Client: The target is bacterial large ribosomal subunit protein uL30: MSEERRQDPVRKIRVQYYRSAIGRSKHQKRIIRSMGFTKLNQIIEQPDTPAIRGAIAKVPHLLRIVE

The starting nanobody is: QVQLVESGGGMVQPGGSLRLSCAASGFNFNHRQMSWVRRAPGKGPEWVSTIFLVIDRISYADSVKGRFTISRDNAKNTLYLQMNSLKPEDTALYYCARWAVSPNSSGDYHWGQGTQVTVSS

This is the structural model for those sequences.
Amino acid sequence: MSEERRQDPVRKIRVQYYRSAIGRSKHQKRIIRSMGFTKLNQIIEQPDTPAIRGAIAKVPHLLRIVE
Amino acid sequence: QVQLVESGGGMVQPGGSLRLSCAASGFNFNHRQMSWVRRAPGKGPEWVSTIFLVIDRISYADSVKGRFTISRDNAKNTLYLQMNSLKPEDTALYYCARWAVSPNSSGDYHWGQGTQVTVSS
């Protein structure tokens, strides 16, 4: 039986796409898209992992943690 | 529809090796971070490894560093976990996982069915 897997192996953080990537490099836009953002000011739950924190650190002028 | 199908598990003796595969479909695999997670008997899920090539990041849990290698083949939409120097404590159901975000902005891992790895003499 595949029990429902409601518990996550990591904690969640809320990340906001708070500044537009218009006019930014293709790499910065790709980071935004890879994290699932589709609209400016959108707040999305992300896993609190080194990979996600690393992505935010690469584009701190576009993404921020908002709790 | 999104599908993740793990395979390659089995029984091996301590010190042995296995290569797990995860066939992914129904989403744009090329830009997504992908993870392996395992659940040992009687334990909750434990994160094992993540590959997020958009930011050139590969990371591992301390318990598997140096022994496990995560990789992906974007042309085949396949994620891999090469497991070497296996120990009895690596016995677990291994899942391929992606982070999924719902329209209401909540997020959660989406898992396959898992593939069993058993390390015993």
């Amino acid at each position: 039986m595949s029990e429902e897997r409601r518990q996550d192996p990591v904690r969640k953080i809320r990340v906001q796409y708070y500044r537009s990537a218009i006019g930014r490099s293709k790499h910065q836009k790709r980071i935004i898209r890879s994290m699932g953002f589709t609209k400016l000011n959108q707040i999305i739950e992300q896993p609190d992992t080194p990979a996600i924190r690393g992505a935010i650190a690469k584009v701190p002028h576009l993404l921020r943690i908002v709790e | 529809q999104v599908q993740l199908v793990e395979s390659g598990g089995g029984m091996v003796q301590p010190g042995g090796s296995l290569r797990l595969s995860c066939a992914a479909s129904g989403f744009n695999f090329n830009h997504r971070q992908m993870s392996w997670v395992r659940r040992a008997p009687g334990k909750g899920p434990e994160w094992v490894s993540t590959i997020f090539l958009v930011i050139d990041r590969i990371s591992y849990a301390d318990s598997v560093k140096g022994r496990f290698t995560i990789s992906r083949d974007n042309a085949k939409n396949t994620l891999y976990l090469q497991m070497n120097s296996l120990k009895p404590e690596d016995t677990a159901l291994y899942y391929c996982a992606r982070w999924a975000v719902s329209p209401n902005s909540s997020g959660d891992y989406h898992w396959g069915q898992g593939t069993q790895v058993t390390v015993s003499s």

Consultant: Every structure and outcome here is predicted rather than measured.

Client: Numbering sequentially along each chain, what does the binder substitution Y109→R in CDR3 do?

Consultant: It is predicted to diminish binding. Y109 lies against the target's P9 and V10, and with arginine no reliable pose emerges. This nonpolar loop patch probably suits a ring better than a charge.

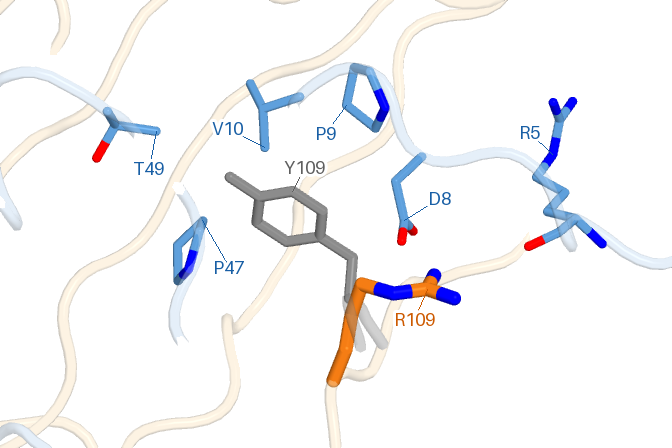
Y109→R overlaid on the earlier pose near target P9 and V10, with the old side chain gray, the new orange and target residues blue. Only one of the repeated predictions is pictured each time, with dashes for its possible hydrogen bonds; some don't hold up in repeat predictions, and the text doesn't count them.

Client: And S105→G, also in CDR3?

Consultant: That ranks higher and becomes the parent sequence. Serine's contacts with target I43 and I44 disappear, as does one between binder P45 and target P9, but the backbone hydrogen bond to target E45 survives. Lost contacts don't explain a gain; glycine's flexibility may ease that backbone pairing.

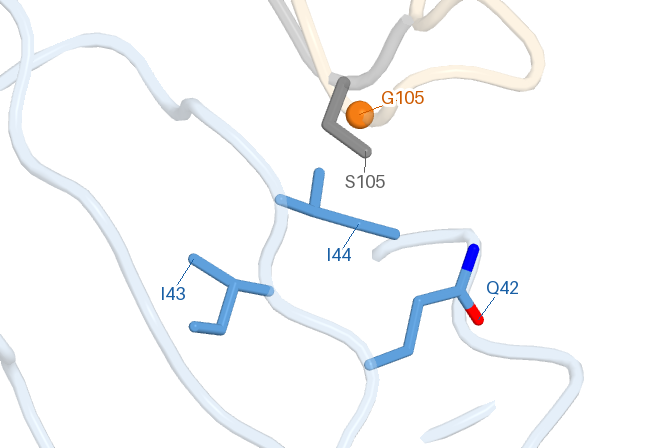
S105→G beside target Q42, I43 and I44.

Client: What about V54→I in CDR2 with W99→Y in CDR3?

Consultant: The pair is predicted to be tolerated, without gain, so the parent sequence stays. Isoleucine keeps target R30 and S34 but loses I31. Tyrosine loses target K12, yet still lies along E45, Q46 and P47 and bonds to the E45 backbone.

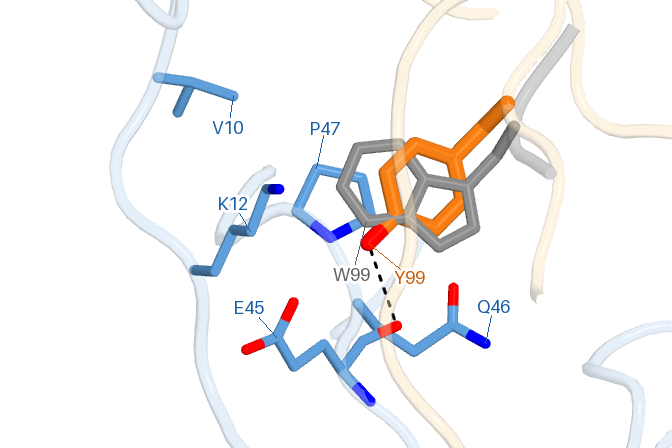
W99→Y with target K12 and E45 to P47.

Client: How does Q33→I in CDR1 fare with W99→R?

Consultant: Predicted binding is far weaker, with no dependable pose. Q33 normally touches target I52, while W99 covers the strand around E45. Losing that aromatic face may hurt, but the substitutions cannot be judged separately.

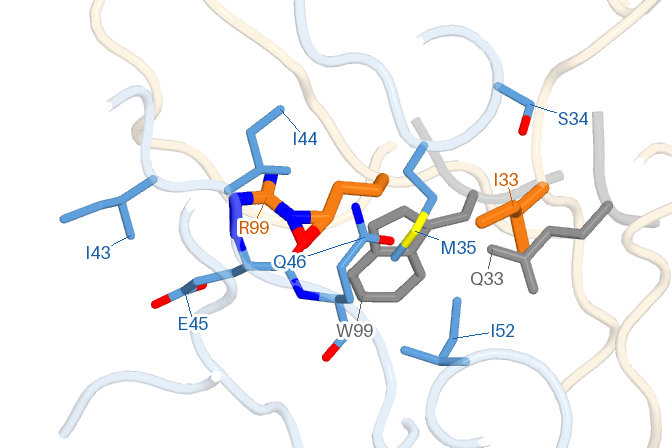
W99→R and Q33→I near target E45, Q46 and I52.

Client: And V54→L with G107→L in CDR3?

Consultant: This step ranks lower, and its placement is uncertain. In the parent sequence, V54 meets target R30, I31 and S34, and the G107 backbone hydrogen-bonds to target K12 and E45. A side chain at 107 could crowd that close approach, though this pair alone cannot show it.

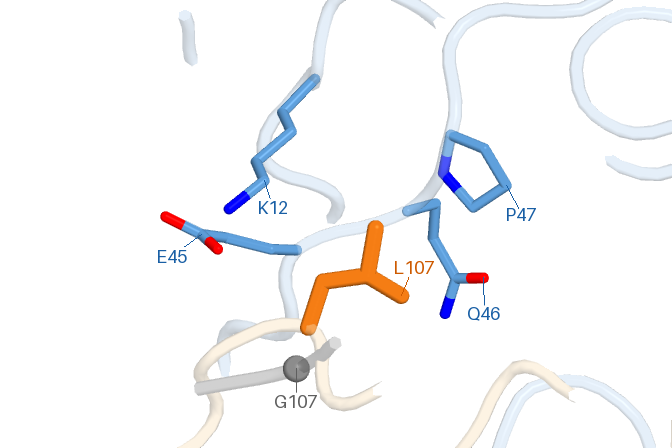
G107→L near target K12 and E45.

Client: What happens with P103→N in CDR3?

Consultant: The ranking hardly moves, and proline stays. It only grazes target Q42, and asparagine finds no lasting partner, so little seems at stake here.

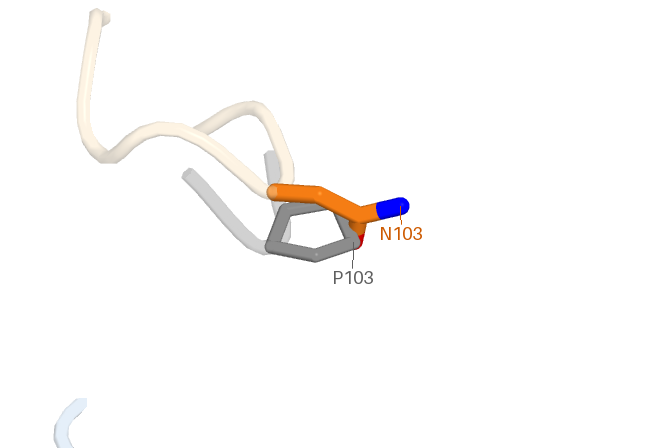
P103→N, with no target residue close enough to draw.

Client: What of Q33→K with G107→N?

Consultant: Together they are predicted to be very damaging, leaving no convincing pose. Lysine puts a charge where Q33 meets the target's nonpolar I52, and asparagine adds bulk near target K12 and E45. Either could be responsible.

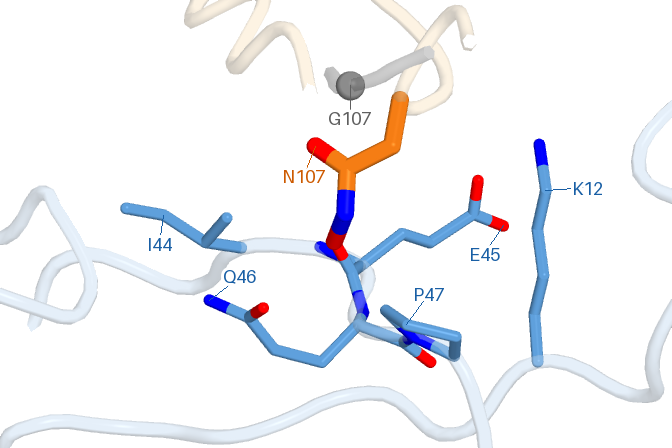
G107→N beside target K12, I44 and E45.

Client: And I55→L in CDR2 with G107→K?

Consultant: That ranks far lower and cannot be placed reliably. I55 fits against the target's helical I31, A51, G54, A55 and K58, where leucine's different branching might matter. However, each pair replacing G107 ranks lower, which casts suspicion on losing the glycine.

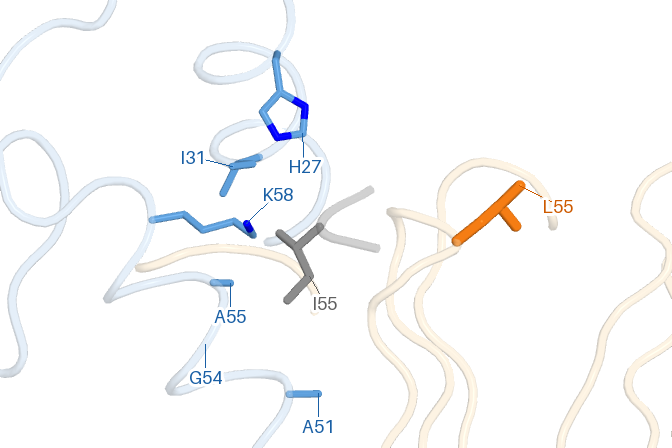
I55→L overlaid on the earlier pose among target I31, A51, G54, A55 and K58.

Client: What does V54→L do alone?

Consultant: It is predicted to boost binding and joins the parent sequence. Leucine keeps target R30 and trades I31 and S34 for R33, perhaps by reaching the arginines' hydrocarbon stems. The pose shifts: binder Q33 gains a hydrogen bond to target Q46, and binder W47 and F52 reach target T49 and I52 respectively, while F52 and I55 shed some helix contacts. This also implicates G107→L in the earlier pair.

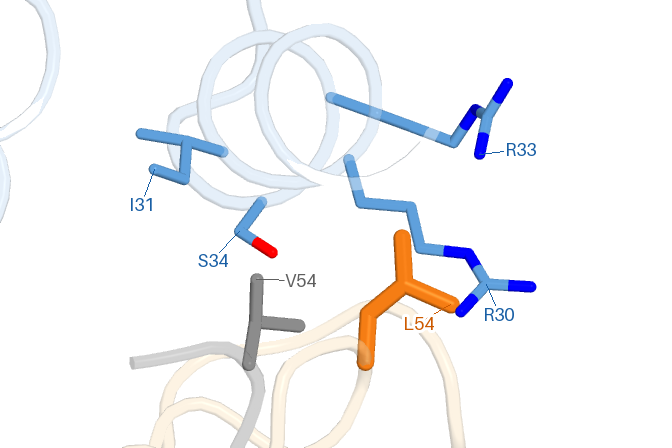
V54→L against target R30, I31, R33 and S34.

Client: How about G105→Q?

Consultant: Predicted binding is weaker, so glycine stays. Glutamine retains the backbone bond to target E45 and adds packing against I43 and I44. Like serine, it touches more yet ranks below glycine, suggesting that backbone freedom matters more here.

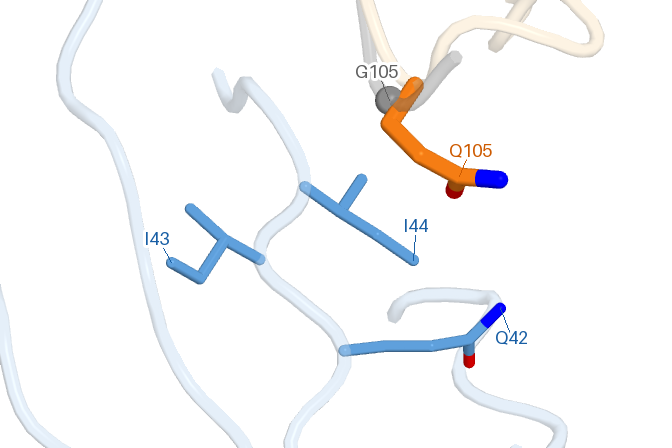
G105→Q beside target Q42, I43 and I44.

Client: And W99→H?

Consultant: It is predicted to diminish binding sharply, and no trustworthy pose remains. Tryptophan spans target K12 and E45 to P47 while bonding to the E45 backbone. Histidine may be too small and polar to do both jobs, whereas tyrosine keeps the bond and most of the packing.

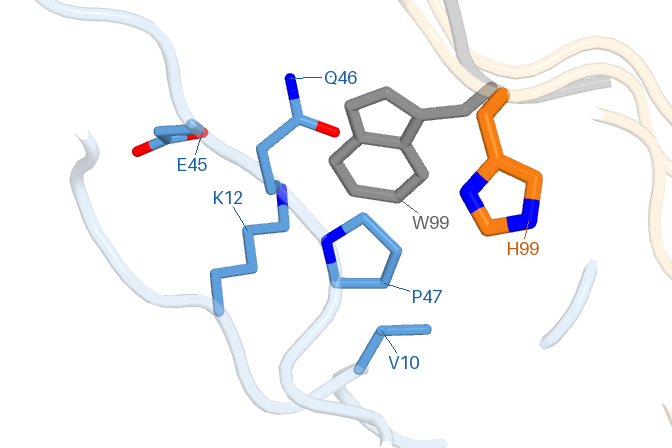
W99→H overlaid on the earlier pose near target K12 and E45 to P47.

Client: What about F52→Y in CDR2 with Y109→D?

Consultant: This step ranks far lower, with its pose unresolved. F52 rests on target A51, I52 and A55, and Y109 now on target V10 and P47. Both substitutions bring polarity to nonpolar surfaces, a plausible cost that cannot be divided between them.

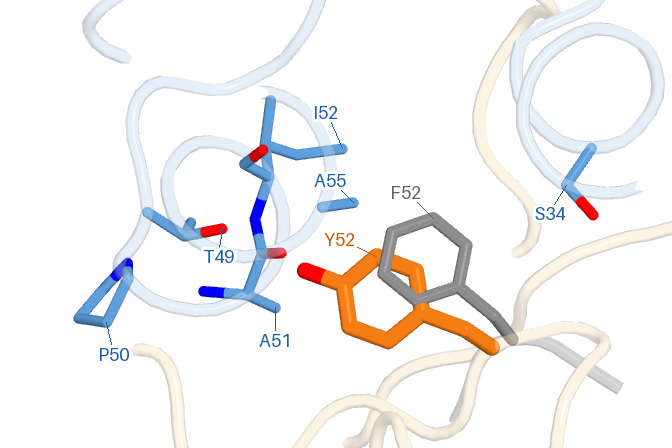
F52→Y overlaid on the earlier pose near target A51, I52 and A55.

Client: And F52→L with D108→R in CDR3?

Consultant: The combination is predicted to be advantageous, and both enter the parent sequence. Leucine keeps target A51 and I52 but releases A55; residue 108 only brushes target K12 either way. Binder Q33 gains target P47 and I52, and framework V37 gains target P9, while Y109 loses target V10. The interface may settle better, but neither substitution can take sole credit.

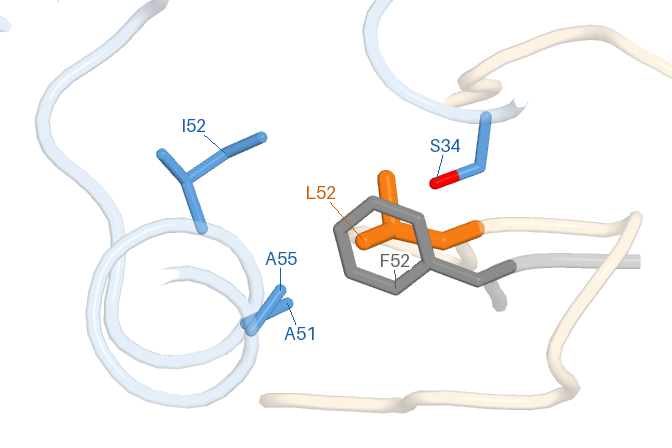
F52→L near target S34, A51, I52 and A55.

Client: How does W99→Y do by itself?

Consultant: It ranks about level and is not kept. Tyrosine loses target K12 but preserves the E45 backbone bond and the packing from E45 to P47, apparently enough to match tryptophan.

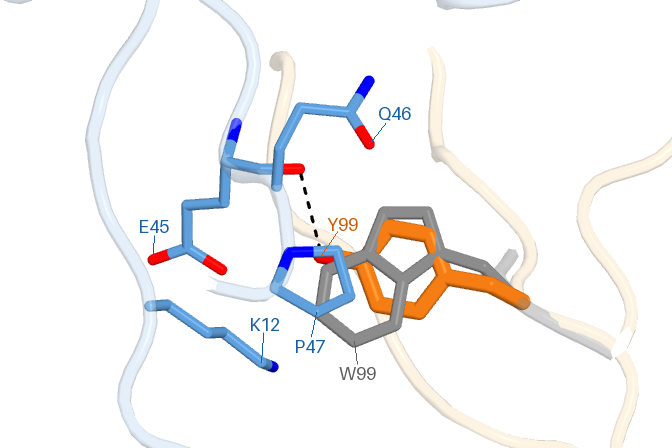
W99→Y alongside target K12, E45, Q46 and P47.

Client: And V101→I in CDR3?

Consultant: Predicted binding is essentially unchanged, so valine remains. Both side chains lean on target I44, and the extra carbon finds no new partner.

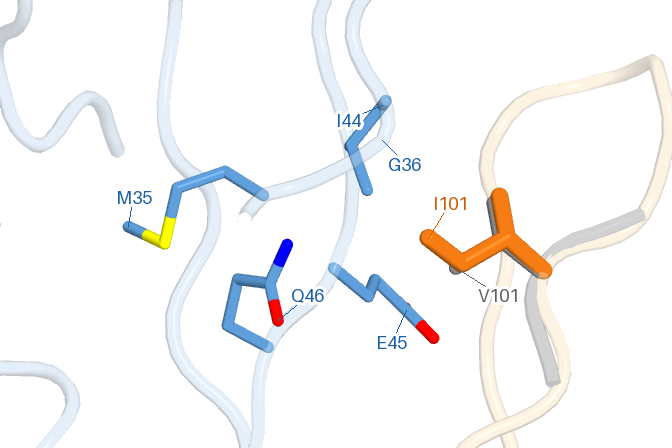
V101→I near target M35 and I44.

Client: What about S106→K in the same loop?

Consultant: It is predicted to be tolerated, without benefit, and is not carried forward. Either residue merely skims target E45; despite the opposite charges, no salt bridge appears with lysine.

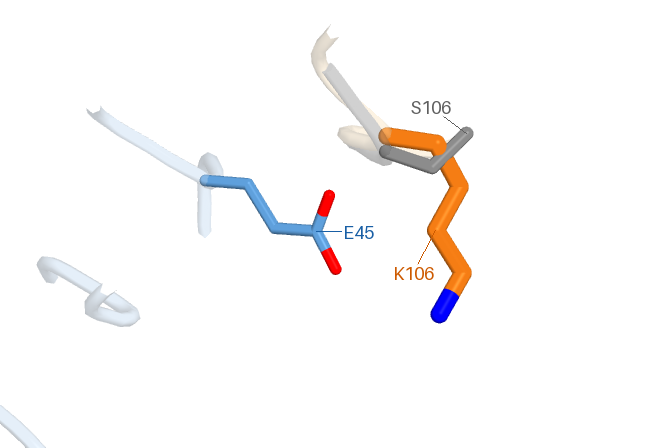
S106→K beside target E45.

Client: And R32→G in CDR1 with W99→Y?

Consultant: Predicted binding is stronger, and both are kept. Residue 32 has no stable target contact before or after. Tyrosine now holds all of tryptophan's partners, including target K12, while binder Q33 and Y109 lose target I52 and P47 respectively. Since W99→Y alone is neutral, R32→G probably helps indirectly, by itself or together with tyrosine.

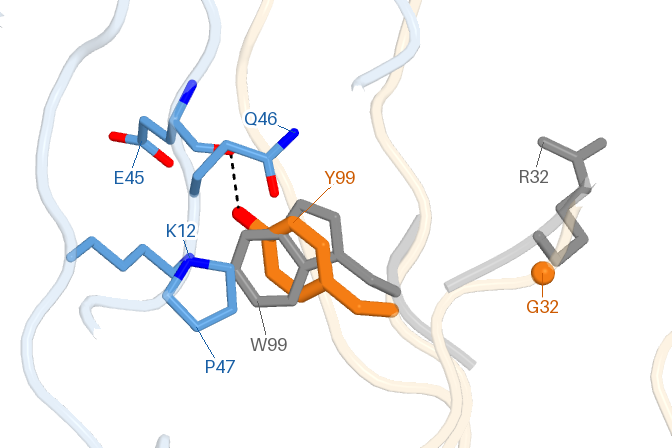
W99→Y and R32→G, with target K12 and E45 to P47.

Client: Which design ranks highest overall?

Consultant: The one carrying R32→G, F52→L, V54→L, W99→Y, S105→G and D108→R. It ranks far higher than the start, with a confidently predicted interface: QVQLVESGGGMVQPGGSLRLSCAASGFNFNHGQMSWVRRAPGKGPEWVSTILLLIDRISYADSVKGRFTISRDNAKNTLYLQMNSLKPEDTALYYCARYAVSPNGSGRYHWGQGTQVTVSS

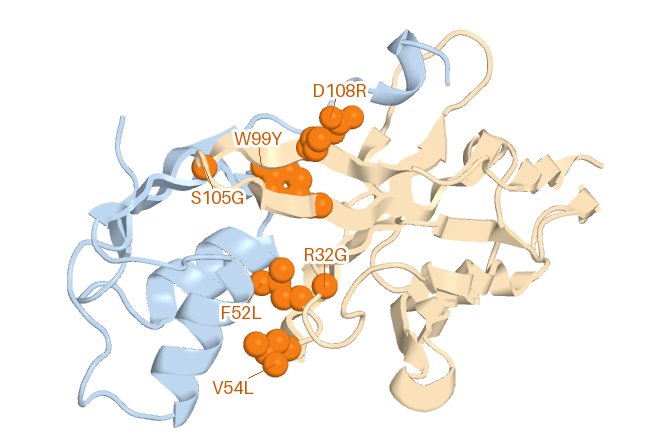
The final complex, target pale blue and binder pale orange, with side chains that differ from the start as orange spheres.

Client: So what does this target want from a binder?

Consultant: The predictions favor a CDR3 fitted closely to the target strand around E45: tyrosine or tryptophan at 99 to pack and hydrogen-bond, valine or isoleucine at 101 against target I44, and glycines at 105 and 107 bonding through their backbones. Binder Q33 adds a hydrogen bond to target Q46.

Against the target's helices, they favor aliphatic CDR2 side chains: L52 on target A51 and I52, and L54 and I55 around target R30 to S34. The target's P9 and V10 take nonpolar cover from Y109 and framework V37, P45, W47 and W111.

They disfavor histidine at 99, serine or glutamine at 105, and charge at 109. Replacing G107 also looks costly, as may replacing Q33, though that evidence comes only from paired substitutions.